# Substitutions in a minibinder against a rhamnose-binding lectin-like protein

The target was a rhamnose-binding lectin-like protein from Cyprinidae, possibly a single domain of it.

Target sequence: MLVQKLSWIILLLFLCQHGAEAKRTVACEGKSLRLSCVWGLIKVIKANYGRTDRTTCTYGKPAHQTSNMRCFLGTSLHTMSIRCDGRKSCSVPAVNSVFSNPCVGTYKYLDVHYVCVKKDALRGNQIGASDSVHSDPVTVSKSTWK

Starting binder sequence: SMEYQMRRLREIYRRIDELTDWVNSFKASGYESEELARIDFGLRVIRRNARNIERRIRAGNPEEEESILEDLDMGDFVLDVVRFKLEEIEANR

This is the structural model for those sequences.
């Protein structure tokens, strides 16, 4: 249990020893999510505005608002990338007006995985996303990537 | 629930296999690097951790549910980092 938690931390440090930092951060609906890099620039690698568990952001909420564990929003990564990629820091409100509402009646949270990378690494050739810097349609989204 | 936890874990195993296959395809093409070697070793550690999570899920202790869910979340996160790093290697070769 504690040994396994430490194993994850050591593994992340081992994988990121070439200057990349990997971070996970969460903000409950109604709050702002803050991303920052001490070294390097933000590259968002996964994001969801919704709910995928029944334990995150549940304090003071009735069970019916936190029981839907399959609340996904496929455009979440795009929204976060537009606002945060290539910046030293960013703050994004975890609200329906920014992301839209994937699940009426579910109390949601914004869950983001990102890395801090050199400017050169932001040049990456993402399949399907590299040509669409503007409001890209979600039809080619890899949102089903688990 | 145990069903939900096992579904999450099966997806983790599938992702480990997918990324391991990708690593092996780099090796088969003759590509070598310290970065690829670290990723390869990292995937073995992730699989070991997944087997530990499986054992804890099957033990059925309700007091372990939150800790198990945290470990599943960490597994997902580390796999996202591995995928990103493999994408970097692909883009730069």

All structures and binding outcomes below were computed rather than measured.

## Round 1: Asn49 to Gln and Glu88 to Ala

The predicted effect of Asn49 to Gln and Glu88 to Ala on binding was strongly detrimental. In binder helix 2, Asn49 had hydrogen-bonded to target Gln4 and Ser7 and rested against Trp8. The longer glutamine kept only the Trp8 contact. Glu88 had merely grazed target Ala121, so the lost hydrogen bonds seemed the likelier cause.

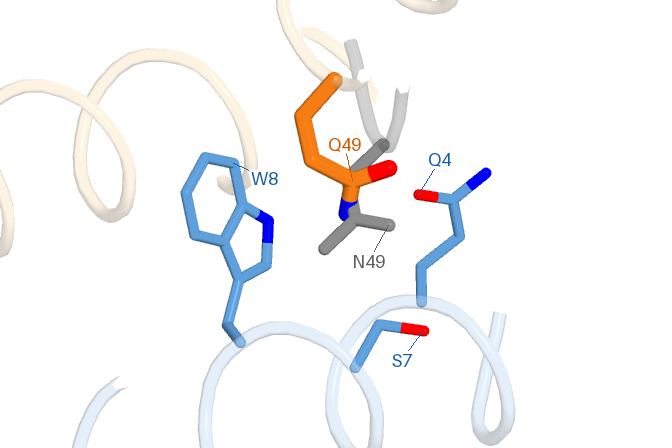
Asn49 to Gln beside target Gln4, Ser7 and Trp8, with the old side chain gray, the new one orange and target residues blue. Dashes in these pictures mark polar contacts in a single prediction; the text follows the consensus of the predictions, so the two can differ.

## Round 2: Glu11 to Lys and Phe84 to Asp

Consider Glu11 to Lys with Phe84 to Asp, which greatly worsened predicted binding. Phe84, in binder helix 3, had covered the target's strand residues Lys43, Ile45, Val115 and Val117. Aspartate, small and charged, was a poor match for this largely nonpolar patch and made no lasting contact. Binder position 11 also lost touch with target Lys146, and the pose shifted.

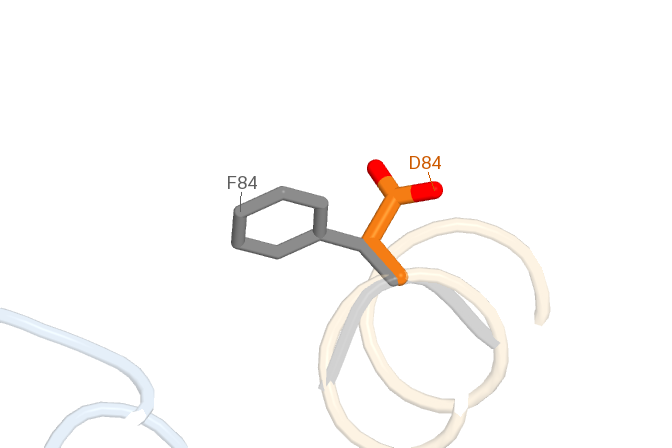
Phe84 to Asp, with the old binder overlaid on the new pose and no target residue near enough to draw.

## Round 3: Glu18 to Asp and Phe84 to Ile

Within the binder, Glu18 to Asp and Phe84 to Ile sharply decreased predicted affinity. Neither residue at position 18 engaged the target. Isoleucine kept position 84 hydrophobic yet lost the entire patch, and the binder moved again. The site probably required the reach and broad face of a ring.

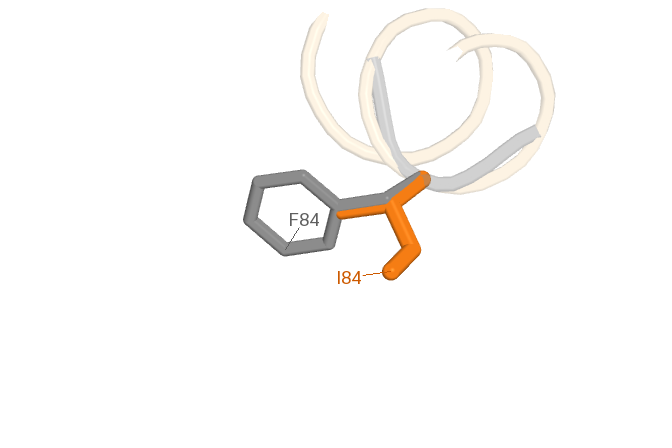
Phe84 to Ile, with the old binder overlaid on the new pose and no target residue within drawing range.

## Round 4: Glu35 to Asp and Arg83 to Glu

With Glu35 to Asp and Arg83 to Glu, the binder was expected to bind far less tightly. Its Glu35 had only brushed target Leu15, Arg83 had no steady partner, and neither replacement found one. The pose shifted, but the contacts did not explain why.

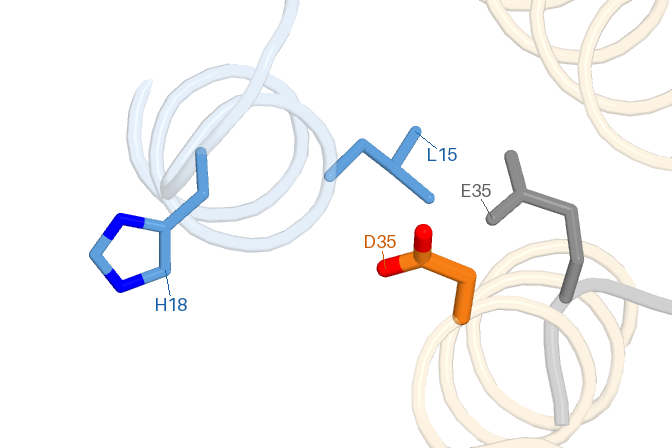
Glu35 to Asp, shown with target Leu15 and His18.

## Round 5: Glu35 to Ala and Asp80 to Ser

As for Glu35 to Ala with Asp80 to Ser, the modelled binder held the target more tightly. Ala35 made no steady contact. In helix 3, Ser80 gave up the aspartate's salt bridge to target Lys46 but still touched that lysine, kept the hydrogen bond to His113 and added packing against Ile45.

Binder Asp76 took over the salt bridge. A small, neutral side chain may have fitted better beside Ile45, although alanine's preference for helices could also have helped. Both substitutions were carried into the new parent.

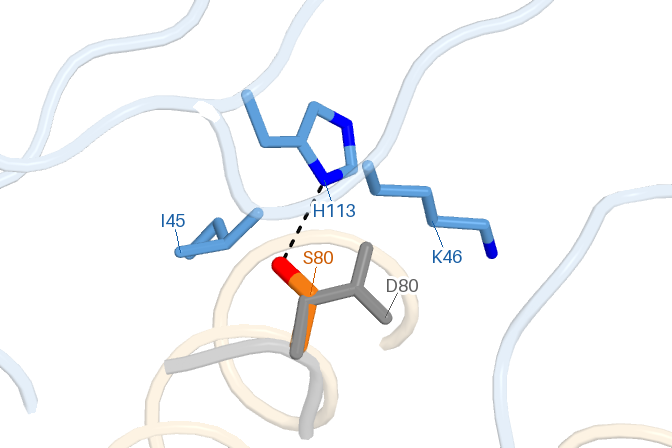
Asp80 to Ser among target Ile45, Lys46 and His113.

## Round 6: Asn49 to Gln and Asp71 to Thr

The variant with Asn49 to Gln and Asp71 to Thr looked like a worse binder than the parent in the prediction. This time Gln49 hydrogen-bonded to target Gln4, but again missed Ser7. Thr71, in helix 3, packed against target Gln4 and Trp8, bonding to Trp8 through its backbone where aspartate had used its side chain. The pose shifted, and either substitution could have been responsible.

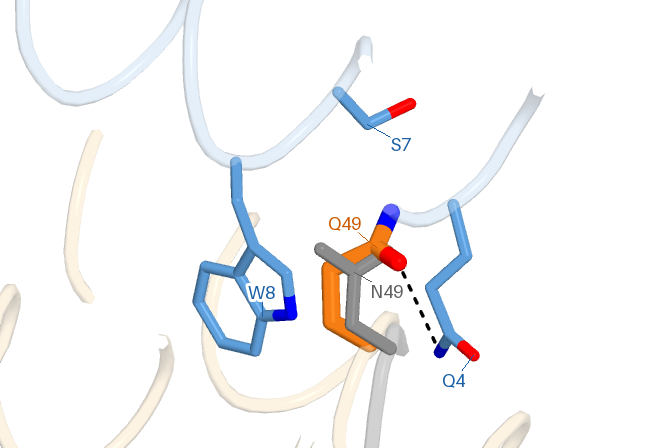
Asn49 to Gln alongside target Gln4, Ser7 and Trp8.

## Round 7: Tyr4 to Trp and Leu69 to Glu

The computed effect of Tyr4 to Trp and Leu69 to Glu on binding was favorable. In binder helix 1, Tyr4 had hydrogen-bonded to the backbone of target Thr52 and touched Asp53 and Met69. Tryptophan left Asp53 but kept the Thr52 bond, added another to the Met69 backbone, and spread across Met69, Arg70 and Phe72. Its larger ring system plausibly suited these loops.

Binder Leu69 had grazed target Thr55, whereas Glu69 lay against Asp53 despite their like charges. Nearby, binder Glu65 gained a salt bridge to target Arg54. The two contributions could not be separated, and both substitutions joined the parent.

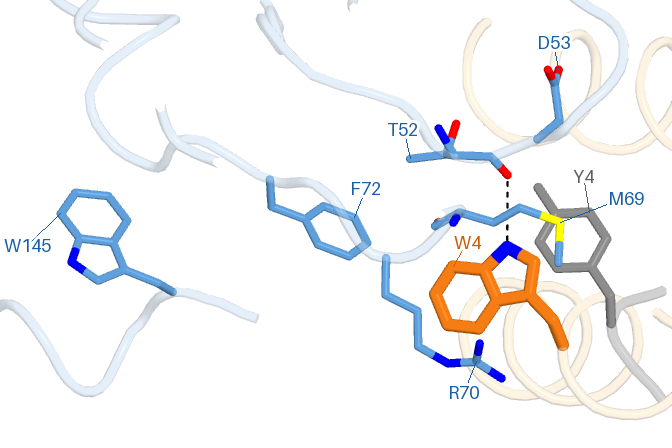
Tyr4 to Trp with target Thr52, Asp53, Met69, Arg70, Phe72 and Trp145.

## Round 8: Glu70 to Asn and Asp76 to Gln

Replacing Glu70 with Asn and Asp76 with Gln greatly worsened predicted binding. These helix 3 carboxylates had formed salt bridges with target Lys5 and Lys46, respectively. Neither neutral amide held a contact, and binder Ser80 also slipped off Lys46. Charge, beyond mere polarity, appeared to matter at one or both sites.

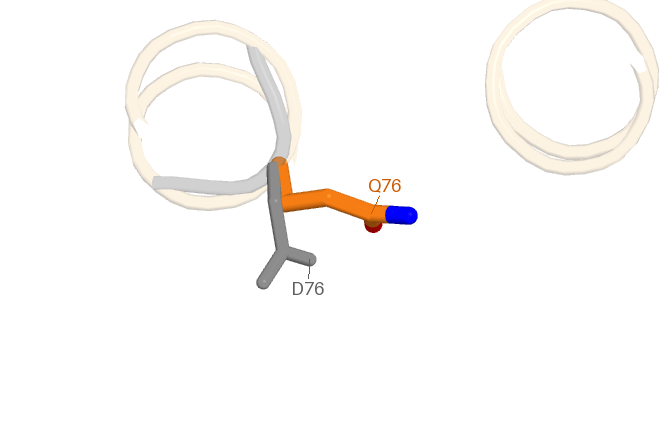
Asp76 to Gln, with the old binder overlaid on the new pose and no target residue close enough to show.

## Round 9: Arg56 to Asn and Phe77 to Leu

Arg56 to Asn and Phe77 to Leu markedly decreased the binder's computed affinity. Its Arg56 had only skimmed target Met1 and Gln4. Phe77, however, had nestled among target Leu12, Ala22, Lys23, Arg24 and His113, and leucine scarcely reached Leu12. The pose shifted, and binder Trp4 lost its bond to target Thr52. The flat ring had probably anchored helix 3.

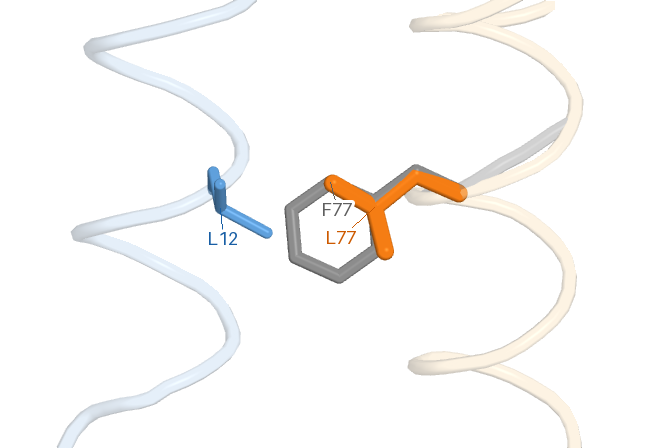
Phe77 to Leu near target Leu12, with the old binder overlaid on the new pose.

## Round 10: Arg15 to Tyr and Glu65 to Asp

With Arg15 to Tyr and Glu65 to Asp, much weaker binding was expected. Tyr15 removed a positive charge near target Lys46 but made no contact itself. Binder Glu65 had touched target Thr55 and paired with Arg54, while aspartate did neither, perhaps because it was too short. The bridge from binder Asp76 to target Lys46 also disappeared.

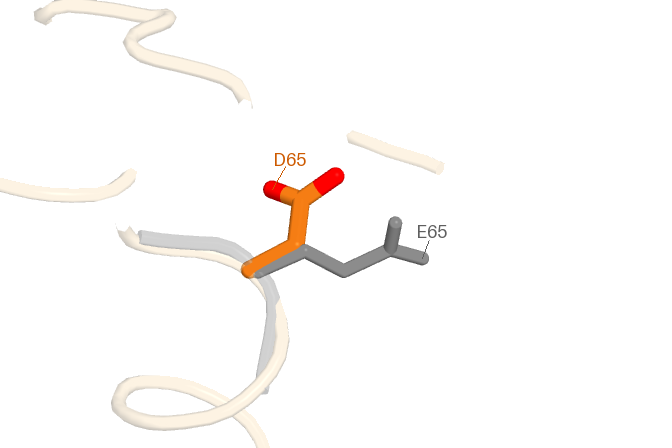
Glu65 to Asp, with the old binder overlaid on the new pose and no target residue near enough to appear.

## Round 11: Asp76 to Ser and Phe77 to Glu

For Asp76 to Ser with Phe77 to Glu, predicted binding was far looser. No reliable pose emerged, so the new contacts were unknown. The pair removed both the binder's partner for target Lys46 and its ring beside Leu12 and Ala22. Glutamate presumably could not replace that packing, even with target Lys23 and Arg24 nearby.

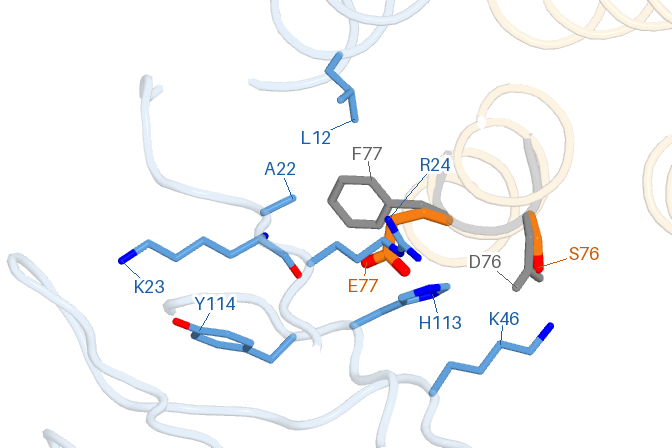
Phe77 to Glu and Asp76 to Ser overlaid on the parent's pose, with target Leu12, Ala22, Lys23, Arg24, Lys46, His113 and Tyr114.

## Round 12: Trp4 to Arg and Asn49 to Ile

The variant with Trp4 to Arg and Asn49 to Ile was modelled as a far worse binder than the parent. Arg4 retained only packing against target Met69, losing the backbone hydrogen bonds and the contacts with Arg70 and Phe72. Ile49, whose side chain cannot hydrogen-bond, kept only target Trp8. Both sites had thus lost their combination of polar bonding and packing.

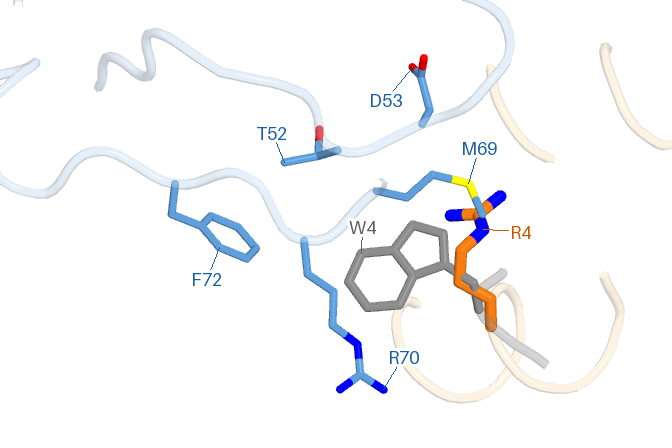
Trp4 to Arg with target Thr52, Asp53, Met69, Arg70 and Phe72.

## Round 13: Ile53 to Leu and Asp71 to Gln

The predicted effect of Ile53 to Leu and Asp71 to Gln on binding was roughly neutral. Binder position 53 remained at the fringe, near target Gln4. Gln71 reproduced the aspartate's packing on target Gln4 and hydrogen bond to Trp8, suggesting that the charge was dispensable. Binder Glu70 lost its bridge to target Lys5 with no net penalty, which pointed toward Asp76 as the costlier loss in round 8. The parent was retained.

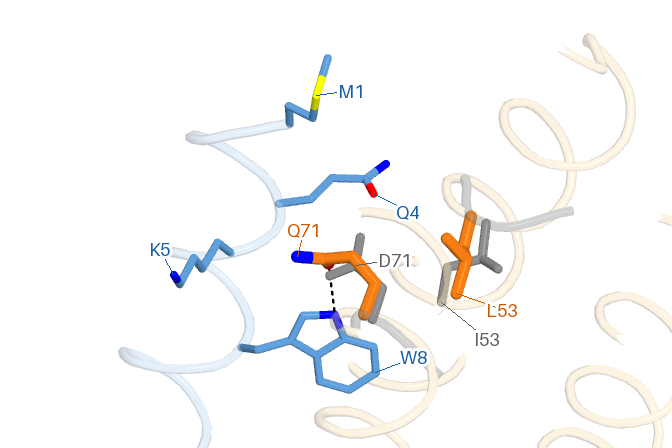
Asp71 to Gln and Ile53 to Leu near target Met1, Gln4, Lys5 and Trp8.

## Round 14: Glu65 to Phe and Phe77 to Val

Consider next Glu65 to Phe with Phe77 to Val, which severely worsened computed binding. Phe65 could not form the salt bridge to target Arg54 and found no other partner. Val77, like leucine earlier, made only glancing contact with target Leu12. The binder shifted, and its Trp4 lost contacts with target Thr52, Met69 and Arg70.

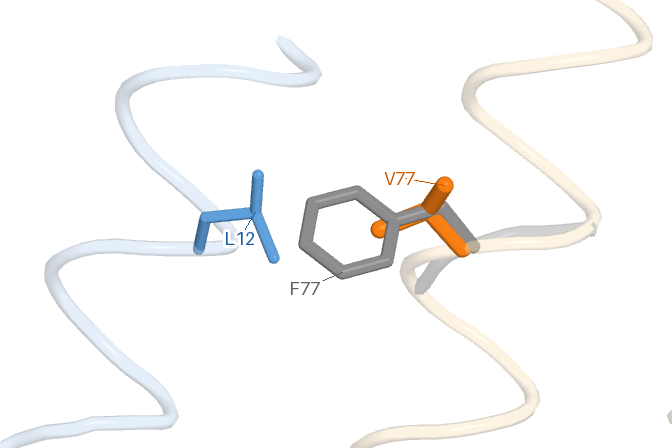
Phe77 to Val near target Leu12, with the old binder overlaid on the new pose.

## Round 15: Phe77 to Leu and Phe84 to Ile

Within helix 3, Phe77 to Leu and Phe84 to Ile greatly decreased predicted affinity. Leu77 only brushed target Leu12, Ile84 missed target Ile45, Val115 and Val117, and the pose changed. This reinforced the inference that smaller aliphatic side chains could not stand in for the rings.

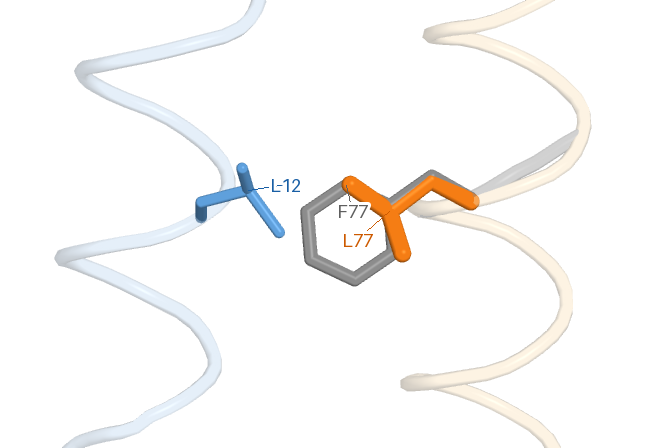
Phe77 to Leu beside target Leu12, with the old binder superimposed on the new pose.

## Round 16: Arg8 to Tyr and Arg38 to Val

With Arg8 to Tyr and Arg38 to Val, the binder was expected to bind much less tightly. Its Arg8 had lightly touched target Thr52 and Asp53. Arg38, in helix 2, had lain against target Phe14 and hydrogen-bonded to its backbone, a bond that valine's side chain cannot make. Without a trustworthy pose for the variant, the cause remained uncertain.

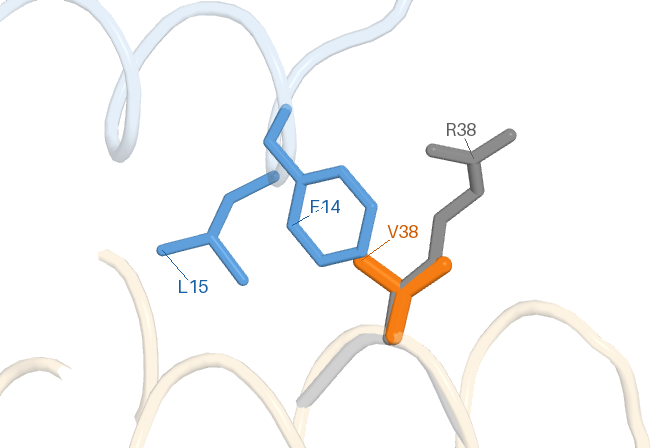
Arg38 to Val overlaid on the parent's pose, with target Phe14 and Leu15.

## Round 17: Met74 to Thr and Lys85 to Ile

Given Met74 to Thr and Lys85 to Ile, the binder was predicted to bind about as well as the parent. Thr74 still packed against target Trp8. Ile85 kept target Leu15 and reached Trp145, perhaps offsetting the lost Cys16 contact and Glu21 salt bridge. Binder Arg38 also lost its bond to target Phe14, so that bond alone probably did not explain round 16. Neither substitution was kept.

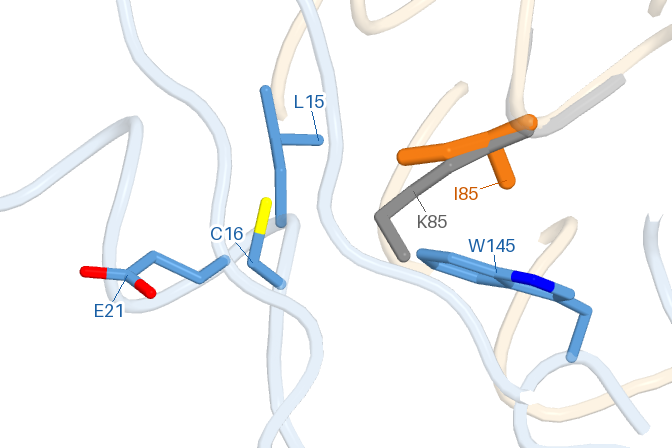
Lys85 to Ile with target Leu15, Cys16, Glu21 and Trp145.

## The resulting design

The best design came from round 7 and carried Tyr4 to Trp, Glu35 to Ala, Leu69 to Glu and Asp80 to Ser. Its interface was modelled with confidence, and its predicted binding was far better than that of the starting binder.

Final binder sequence: SMEWQMRRLREIYRRIDELTDWVNSFKASGYESEALARIDFGLRVIRRNARNIERRIRAGNPEEEESIEEDLDMGDFVLSVVRFKLEEIEANR

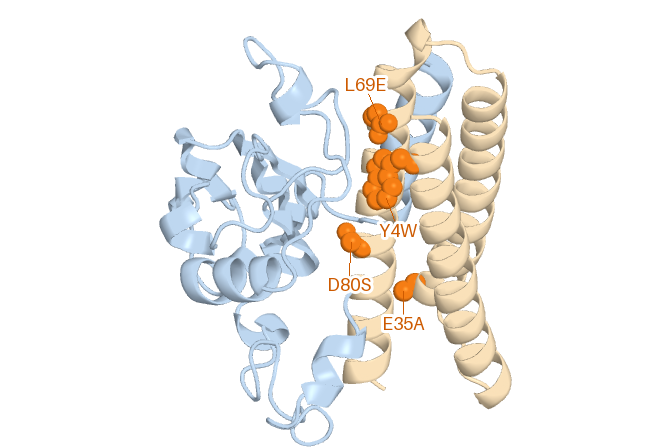
The final complex, with the target pale blue, the binder pale orange and side chains that differ from the start as orange spheres.

## What the target asked of a binder

Since substitutions came in pairs, the preferences at single positions remained inferences. The predictions most consistently favored aromatic rings on binder helix 3: Phe77 between target Leu12 and the strands bearing Ala22 to Arg24 and His113, and Phe84 over Ile45, Val115 and Val117. They also favored Trp4 against the target's Thr52 and Met69 loops. Binder Phe41, Val45, Ile46 and Val78, never varied, supplied nonpolar cover for the target helix bearing Trp8, Leu11, Leu12 and Phe14.

Among polar binder residues, the models favored Asn49 for target Gln4 and Ser7, Glu65 for Arg54, Asp76 for Lys46, and a small, neutral Ser80 for His113. They tolerated Leu53 with Gln71, and Thr74 with Ile85. They disfavored aliphatic or acidic replacements for either anchoring phenylalanine, arginine at position 4, a longer or nonpolar residue at 49, a shorter acid at 65, and loss of the charge at 65 or 76.